# Tuning a nanobody against a SUKH-4 immunity protein

A tryptophan, with its broad indole ring, sits in a loop near the start of our target, a SUKH-4 immunity protein from Actinomycetes. The sequence used here may be just one domain of that protein.

Target: MSDWEQFLDRVPWFGGTAVAGEAKPWTRGPVPGLPALSALLGSATVTPVSEDGEAYELLTWGPPEDRRGWLCHPPRQEGTEEFHPIHRAFLAVCGGITEWFGEPGSWWRNLDEVLTADIANMQLSEVLDAGLEVPVQADEYYVVAVEANGNLTLAHHRSGRLLLFAQDHAFTGATPLPDCPPLLTIDEIPDLATWIETCAPAHQP

The binder is a 115-residue nanobody (VHH), and its starting form cannot be placed on the target with confidence.

Starting binder: QVQLQESGGGLVQPGGSLRLSCAASGSNFRIKMMGWYRQPPGKQREWVATILRSGRTDYADSVKGRFAISRDNAKNTVYLQMNDLKPEDTAVYYCNALAKGRFSWGQGTQVTVSS

In silico complex, binder last:
């Protein structure tokens, strides 16, 4: 069973008009600053996919009988100048994750969309309810992940500081900012690089 | 841009049921996420439920077991079945959608639960 066939067997809701091309081994090299991600992707197979004129790539790894991976946008250079440098480094090899093949790492388990340029166009300032004051510069944080329930993972454009925006939920392992309960830090994950490195499947115990 | 239109709100007695609908229209594109929020009188807007294109769902604790979200991907329509309604469920209900990295919001539909 090809990687694409295993993906469709496990992700039956993905569009029925999608067409896969020839799978090829990873050749994009390591990602500077992200050694765990680099080790994971170094083991990957890349399958090009087209659906309704949209290009995707299926990145897969793992045993032949239990493949897992990511359905991603292709690598992207255009329109990323405002993103944090580690995000741009990620996008040079993977354009962000839009579907999952198998279970992701523990911190990414509930994430729906991760590191895509599309979601990165949203900033914290655009998602705040009217009148909600926050103890950060809201126009300096942008979206790097969306959860199924609409909670957001945010990164600072310059420092890469990581925050969760969770209006109605508390997270185990996250701590609200003083005087701003909807904004939280993730325990032991202070920045974007650490977050990427702990969400890859190779870090799952 | 995605345009969202809610319907199905109204007045209902405690313990009753309503079904909200929200149809999305606009340019040809895939809608990844649809959901419902509500704004009770004099309160901040709060999340109610979300459904992905995959059919995966999640709910606020206050509505689990009483509300059910569903969607029809061919019609780009999301539904909220609300059962065992309580006075505290009184709110303007808004649908939203995530498409191409942007959230869009409907205009809202009033739900009033009163004896």
């Amino acid at each position: 069973m090809s990687d694409w066939e295993q993906f469709l067997d496990r992700v039956p809701w993905f569009g029925g008009t999608a067409v896969a091309g020839e799978a090829k081994p990873w050749t994009r090299g390591p990602v500077p600053g992200l050694p765990a991600l680099s080790a994971l992707l170094g083991s990957a197979t890349v399958t090009p996919v087209s659906e309704d004129g949209e290009a995707y790539e299926l990145l897969t790894w793992g045993p032949p009988e239990d493949r897992r991976g990511w359905l991603c946008h292709p690598p992207r250079q255009e329109g990323t100048e405002e993103f944090h440098p580690i995000h741009r480094a990620f996008l040079a090899v993977c354009g962000g994750i839009t579907e999952w093949f198998g279970e992701p790492g523990s911190w990414w388990r509930n994430l729906d969309e991760v590191l895509t340029a599309d979601i990165a166009n949203m900033q914290l300032s655009e998602v705040l309810d009217a009148g909600l004051e926050v103890p950060v510069q809201a126009d300096e944080y942008y979206v790097v992940a969306v959860e199924a329930n609409g909670n957001l993972t945010l990164a600072h454009h310059r420092s890469g500081r990581l925050l969760l925006f969770a209006q109605d939920h508390a997270f185990t392992g996250a701590t609200p900012l003083p005087d701003c309960p909807p904004l939280l830090t993730i325990d032991e994950i202070p920045d974007l690089a650490t977050w990427i490195e702990t969400c890859a499947p190779a870090h799952q115990p | 841009q995605v345009q969202l239109q809610e319907s199905g709100g109204g007045l209902v007695q405690p313990g009753g049921s309503l079904r909200l609908s929200c149809a999305a229209s606009g340019s040809n594109f895939r809608i990844k996420m649809m959901g419902w929020y509500r704004q009770p009188p004099g309160k901040q807007r709060e999340w109610v439920a979300t459904i992905l294109r995959s059919g995966r769902t999640d709910y606020a604790d206050s509505v689990k077991g009483r509300f059910a979200i569903s969607r029809d991907n061919a019609k780009n329509t999301v539904y909220l079945q609300m059962n065992d309604l309580k006075p505290e469920d009184t709110a303007v209900y808004y649908c939203n959608a995530l498409a191409k990295g942007r959230f869009s919001w409907g205009q809202g539909t009033q739900v009033t639960v009163s004896s």

All structures and binding effects described here are computed, and none is measured. Residues are numbered sequentially along each chain, without an antibody numbering scheme. Each candidate adds one mutation to the baseline, the best design so far, and is compared with it.

## 1. Position 29 in CDR1

p.Phe29Ser is expected to leave binding as it is. Neither the aromatic ring nor the small hydroxyl side chain gives the binder a reliable pose, so there are no contacts to compare. The starting sequence remains the baseline.

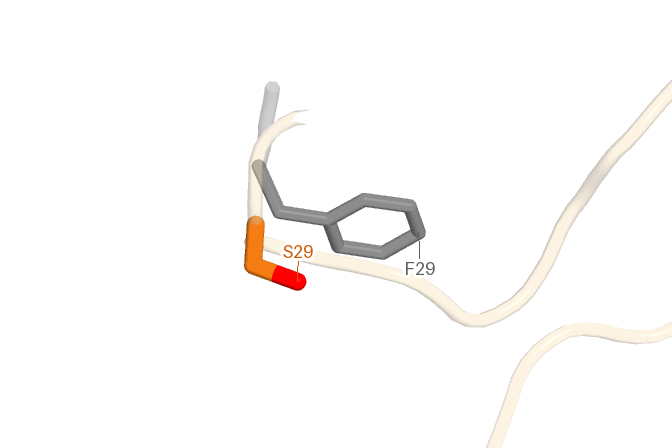
Close-up of p.Phe29Ser, with the old side chain gray and the new one orange; target residues, blue in these views, are too distant to be drawn here. The close-ups each come from a single predicted structure, whose polar contacts are dashed; the description keeps to bonds found in a majority of the models.

## 2. Position 52 in CDR2

My read on p.Leu52His is a probable gain in predicted affinity. The binder now settles into a defined pose, with His52 hydrogen bonding to the target's Asp112. Leucine has no polar group to offer a carboxylate, so the imidazole may help anchor the loop. His52 is carried forward.

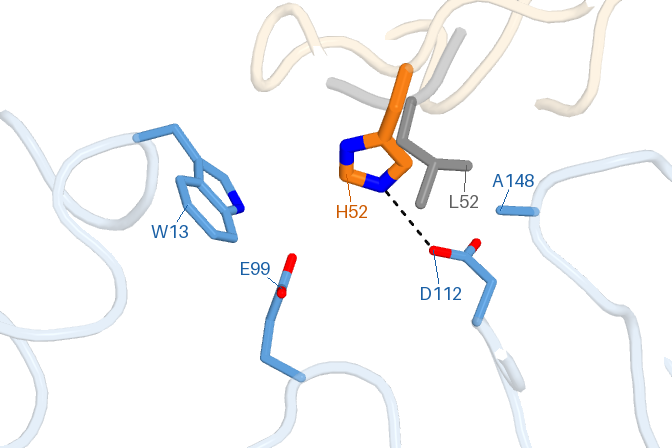
p.Leu52His with target Trp13, Glu99, Asp112 and Ala148.

## 3. Position 101 in CDR3

The next change to the binder is p.Gly101Phe, and the modelled outcome is a steep decline in binding. Gly101 only grazes the target's Asp118, Ile119 and Met122, and with phenylalanine the pose becomes uncertain. There may be no room for a ring, or the loop may need glycine's backbone freedom. Glycine stays.

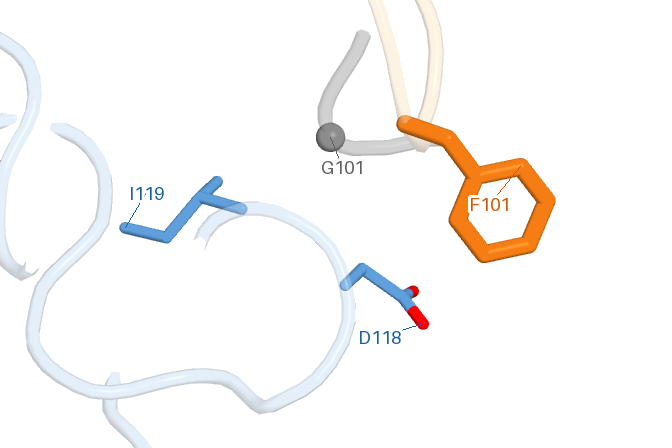
p.Gly101Phe with target Asp118 and Ile119.

## 4. Position 32 in CDR1

Consider p.Lys32Ile, which is predicted to worsen binding greatly. Lys32 hydrogen bonds to the backbones of target Thr98 and Asp112 and to the Thr98 side chain. It also lies against Asp112 and forms a salt bridge with it. Isoleucine is shorter and has no amino group for this polar work, which probably explains why the model can no longer place the binder. Lysine is retained.

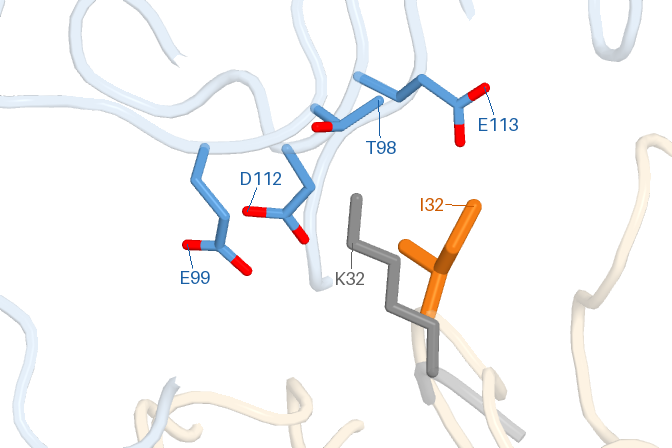
p.Lys32Ile with target Thr98, Glu99, Asp112 and Glu113.

## 5. Position 56 in CDR2

p.Arg56Lys is binding-neutral in the prediction. Arg56 just brushes target Ala148, while lysine keeps the positive charge but finds no lasting partner. Elsewhere, binder His52 comes to rest on Ala148, and framework residues Tyr37, Gln44 and Arg45 lose their respective contacts with target Gln167, Leu132 and Asp129. These shifts bring no net benefit, so the baseline stands.

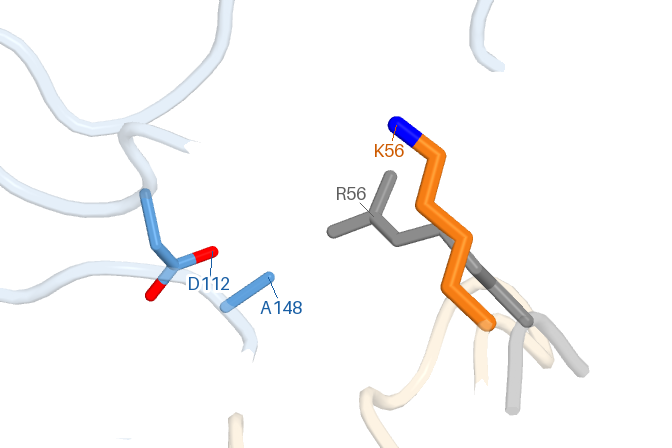
p.Arg56Lys with target Asp112 and Ala148.

## 6. Position 98 in CDR3

p.Leu98Lys is expected to weaken binding sharply. Leu98 lightly touches the target's Asp112, Glu113 and Val146. A positive charge might seem a natural partner for those acids, yet lysine leaves no dependable pose. Perhaps its charge is poorly accommodated beside the nonpolar valine. The mutation is dropped.

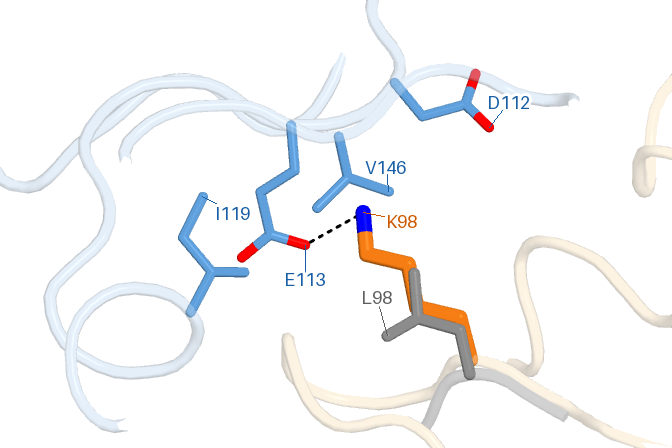
p.Leu98Lys with target Asp112, Glu113, Ile119 and Val146.

## 7. Position 101 in CDR3

For p.Gly101Met, the prediction points to a large loss in affinity. Glycine's light contact with target Asp118, Ile119 and Met122 again gives way to an unresolved pose. Methionine is flexible and unbranched, so the trouble seems to go beyond ring shape to bulk or backbone geometry. The baseline keeps glycine.

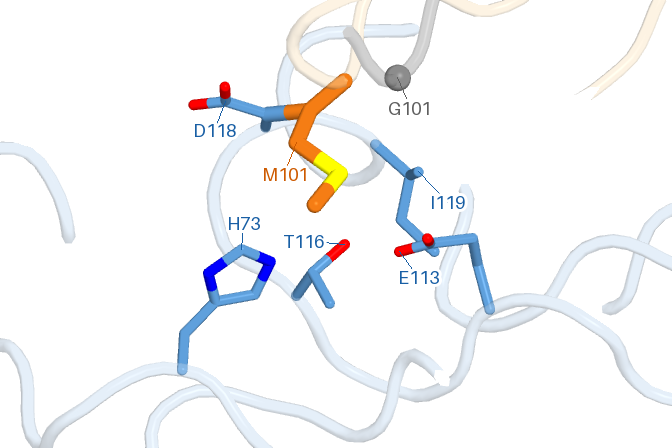
p.Gly101Met with target His73, Glu113, Thr116, Asp118 and Ile119.

## 8. Position 33 in CDR1

With p.Met33Phe, the computed outcome for binding is an improvement. Met33 rests on target Asp112 and Ala148, whereas Phe33 spreads across Val146, Glu147 and Ala148. A flat, rigid ring plausibly covers this stretch better than a flexible chain.

The wider interface adjusts too. Binder Thr50 gains a hydrogen bond to the Ala148 backbone, Trp47 meets target His169, and Lys100 forms a salt bridge with target Glu54. Binder Lys32 gives up its salt bridge with Asp112, and Tyr37 leaves target Gln167. Phe33 joins His52 in the baseline.

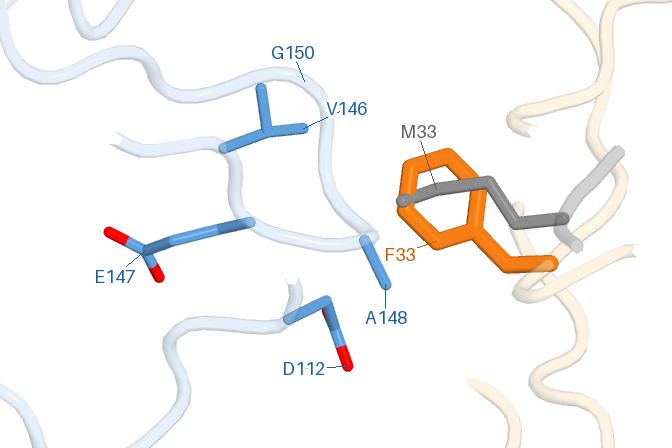
p.Met33Phe with target Asp112, Val146, Glu147, Ala148 and Gly150.

## 9. Position 50 in CDR2

Take p.Thr50Leu, which worsens modelled binding severely. Thr50 sits against target Ala148 and hydrogen bonds to its backbone. Leucine removes the hydroxyl and adds bulk, and either change could explain why the binder no longer docks convincingly. Threonine stays.

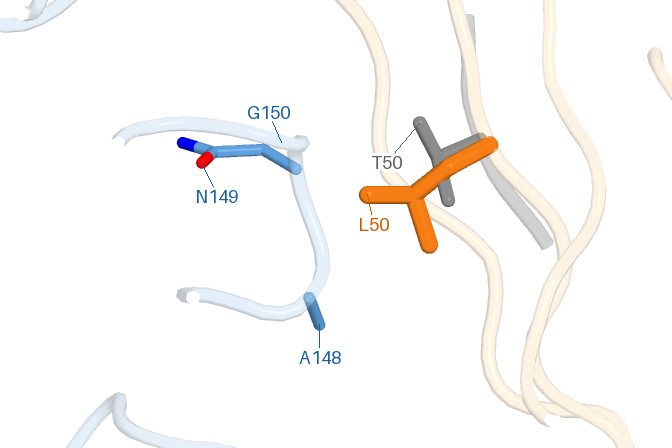
p.Thr50Leu with target Ala148, Asn149 and Gly150.

## 10. Position 33 in CDR1

p.Phe33Tyr is a large predicted loss for binding. Phe33 lies across target Val146, Glu147 and Ala148, but adding just a hydroxyl leaves the pose in doubt. The ring's tip may point into a space too tight for an oxygen, or one that lacks a hydrogen-bond partner. Phenylalanine is kept.

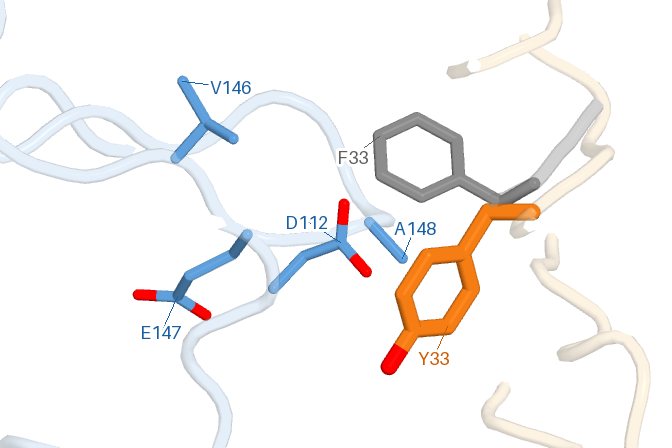
p.Phe33Tyr with target Asp112, Val146, Glu147 and Ala148.

## 11. Position 101 in CDR3

p.Gly101Phe, now made on the baseline carrying Phe33, is expected to weaken binding drastically. Gly101 still skims target Asp118, Ile119 and Met122, and the ring again costs the binder its pose. Evidently, a residue can make little contact and still be hard to replace. The baseline is unchanged.

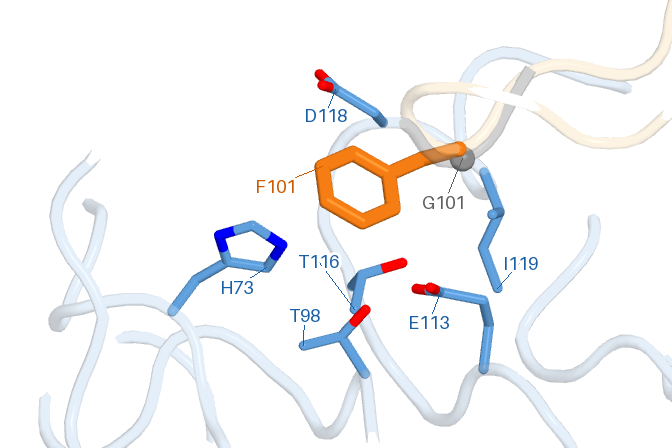
p.Gly101Phe with target His73, Thr98, Glu113, Thr116, Asp118 and Ile119.

## 12. Position 33 in CDR1

I read p.Phe33Leu as a probable loss in computed affinity. Leucine keeps the contact with target Ala148 but gives up Val146 and Glu147. Binder Thr50 moves its packing and hydrogen bond from Ala148 to target Asn149, and binder Lys32 regains its salt bridge with Asp112.

Hydrophobicity alone seems insufficient here. Methionine and leucine cover less of this stretch, while tyrosine may overfill the space or bury a polar group. Phe33 remains.

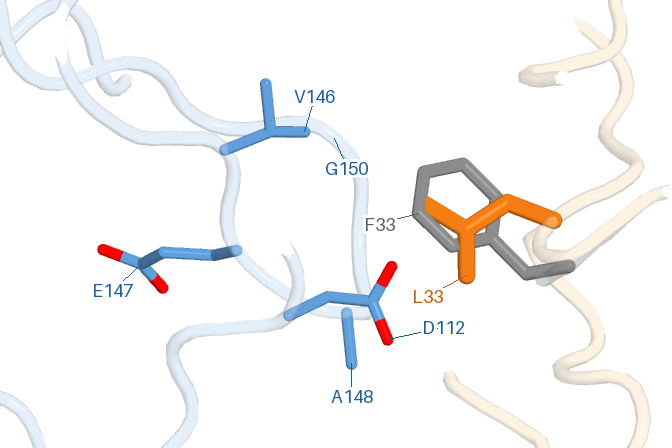
p.Phe33Leu with target Asp112, Val146, Glu147, Ala148 and Gly150.

## 13. Position 98 in CDR3

The binder next receives p.Leu98Tyr, and the predicted outcome is better binding. In this baseline Leu98 leans on target Val146. Tyrosine preserves that contact, extends over Glu113 and hydrogen bonds to it, while binder Lys32 loses a salt bridge with the same glutamate.

The position appears to suit a nonpolar ring with a neutral polar tip. Leucine offers only the nonpolar surface, and lysine brings a full charge without a ring. Tyr98 enters the baseline.

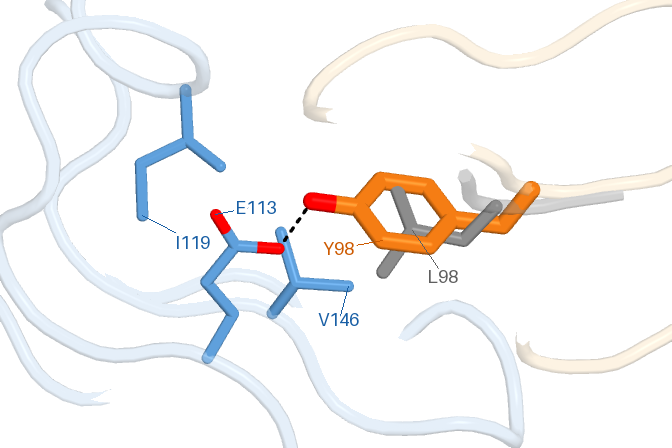
p.Leu98Tyr with target Glu113, Ile119 and Val146.

## 14. Position 54 in CDR2

Consider p.Ser54Asp, which is computed to worsen binding. Serine and aspartate both rest against target Trp13, so the contacts do not explain the decline. A negative charge may be unwelcome beside the indole on an already acidic surface. Serine is retained.

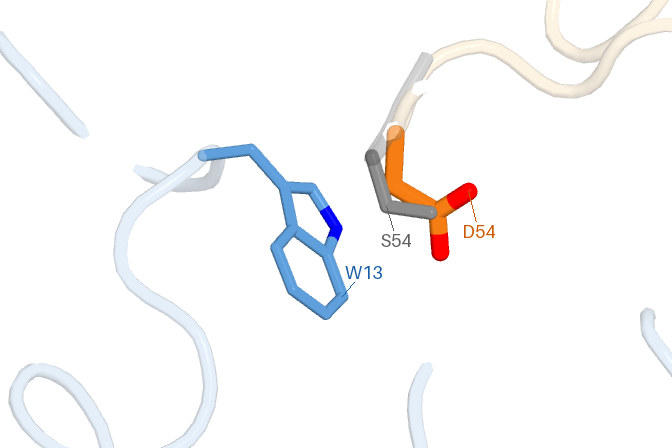
p.Ser54Asp with target Trp13.

## 15. Position 28 in CDR1

p.Asn28Thr is predicted to be binding-neutral. Neither small polar residue holds a contact with the target. Binder Lys32 stops packing against target Asp112, with no evident cost. Asn28 stays in the baseline.

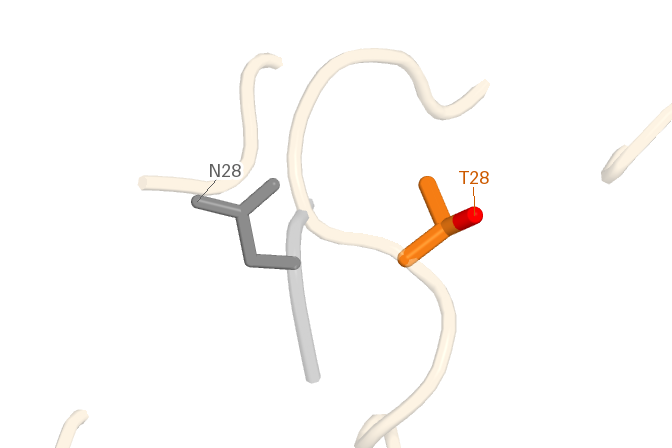
p.Asn28Thr, with the old binder laid onto the new pose and no target residue near enough to draw.

## 16. Position 100 in CDR3

p.Lys100Arg is expected to leave binding much the same. Both side chains form a salt bridge with target Glu54, suggesting that the charge matters more than the group carrying it. Binder Arg45 loses its salt bridge with target Asp129, again without a noticeable penalty. The baseline keeps lysine.

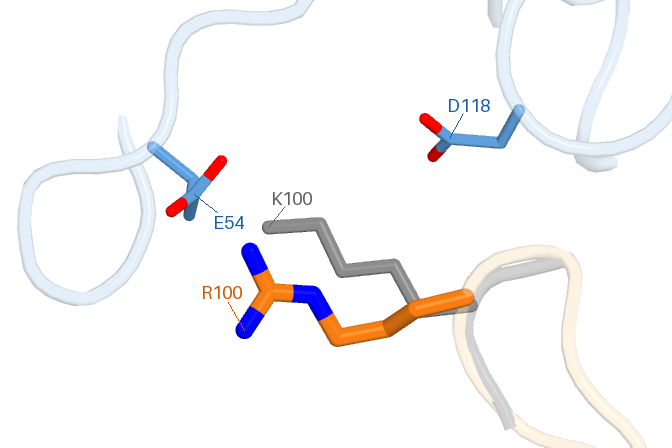
p.Lys100Arg with target Glu54 and Asp118.

## 17. Position 57 in CDR2

My read on p.Thr57Leu is probably no real difference in modelled affinity. Neither residue engages the target consistently, so the added hydrophobic surface apparently has nothing to cover. The mutation is not carried forward.

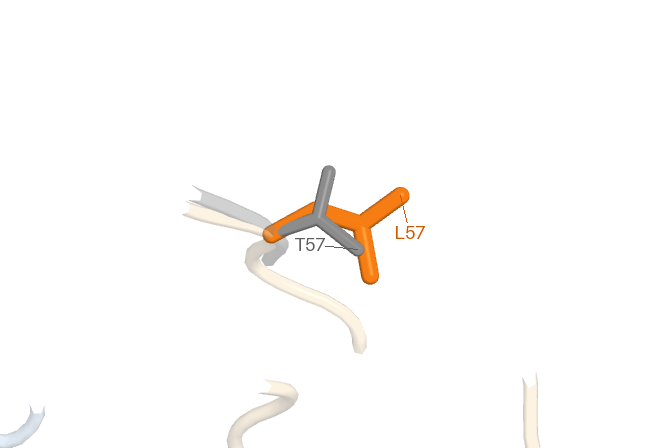
p.Thr57Leu, with no target residue close enough to draw.

## 18. Position 53 in CDR2

With p.Arg53Val, the predicted outcome for binding is no real change. Arginine and valine both lie against target Trp13. That contact may rely mostly on carbons near the backbone, with little help from arginine's charged tip. Arg53 remains.

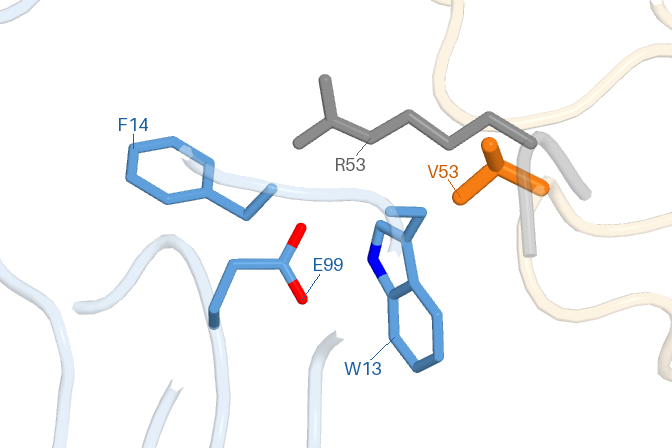
p.Arg53Val with target Trp13, Phe14 and Glu99.

## The resulting design

The best design overall is candidate 13, p.Met33Phe/p.Leu52His/p.Leu98Tyr. Its predicted binding is far better than that of the starting nanobody, and its interface is modelled with confidence.

Final binder: QVQLQESGGGLVQPGGSLRLSCAASGSNFRIKFMGWYRQPPGKQREWVATIHRSGRTDYADSVKGRFAISRDNAKNTVYLQMNDLKPEDTAVYYCNAYAKGRFSWGQGTQVTVSS

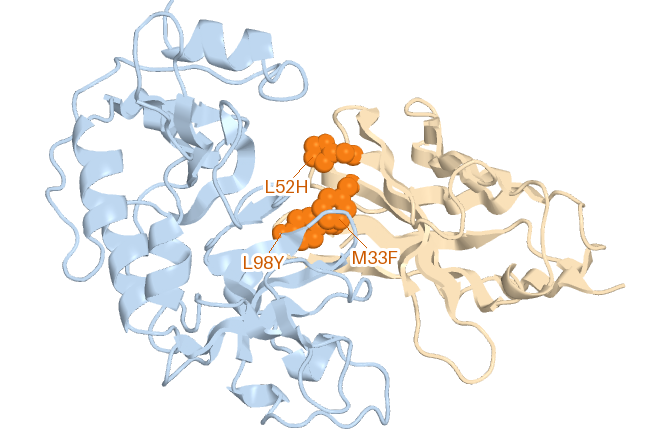
The final complex, with the target pale blue, the binder pale orange and the side chains that differ from the start as orange spheres.

## What this target wants from a binder

The predictions favor aromatic cover around the target's Val146 and Ala148. Binder position 33 does best with phenylalanine, and position 98 with tyrosine, which also hydrogen bonds to target Glu113. A small hydroxyl side chain at binder position 50 suits the Ala148 backbone. Binder Phe103, never varied, adds packing against target Met122, Val146 and Leu152.

Around this patch, the models pair positive and polar groups with the target's acids. Binder Lys32 hydrogen bonds to target Thr98 and the Asp112 backbone, and either lysine or arginine at position 100 reaches target Glu54. In the final model, binder Arg56 forms a salt bridge with Asp112, and Arg45 with target Asp129.

Target Trp13 is met by binder His52, Arg53 and Ser54. Histidine is favored over leucine at 52, although its early hydrogen bond to Asp112 is absent from the final model. Position 53 also accepts valine, and the swaps tried at 28 and 57 make little difference.

The predictions argue for keeping glycine at binder position 101 and avoiding bulky side chains there. They also disfavor isoleucine at 32, tyrosine or leucine at 33, leucine at 50, aspartate at 54 and lysine at 98.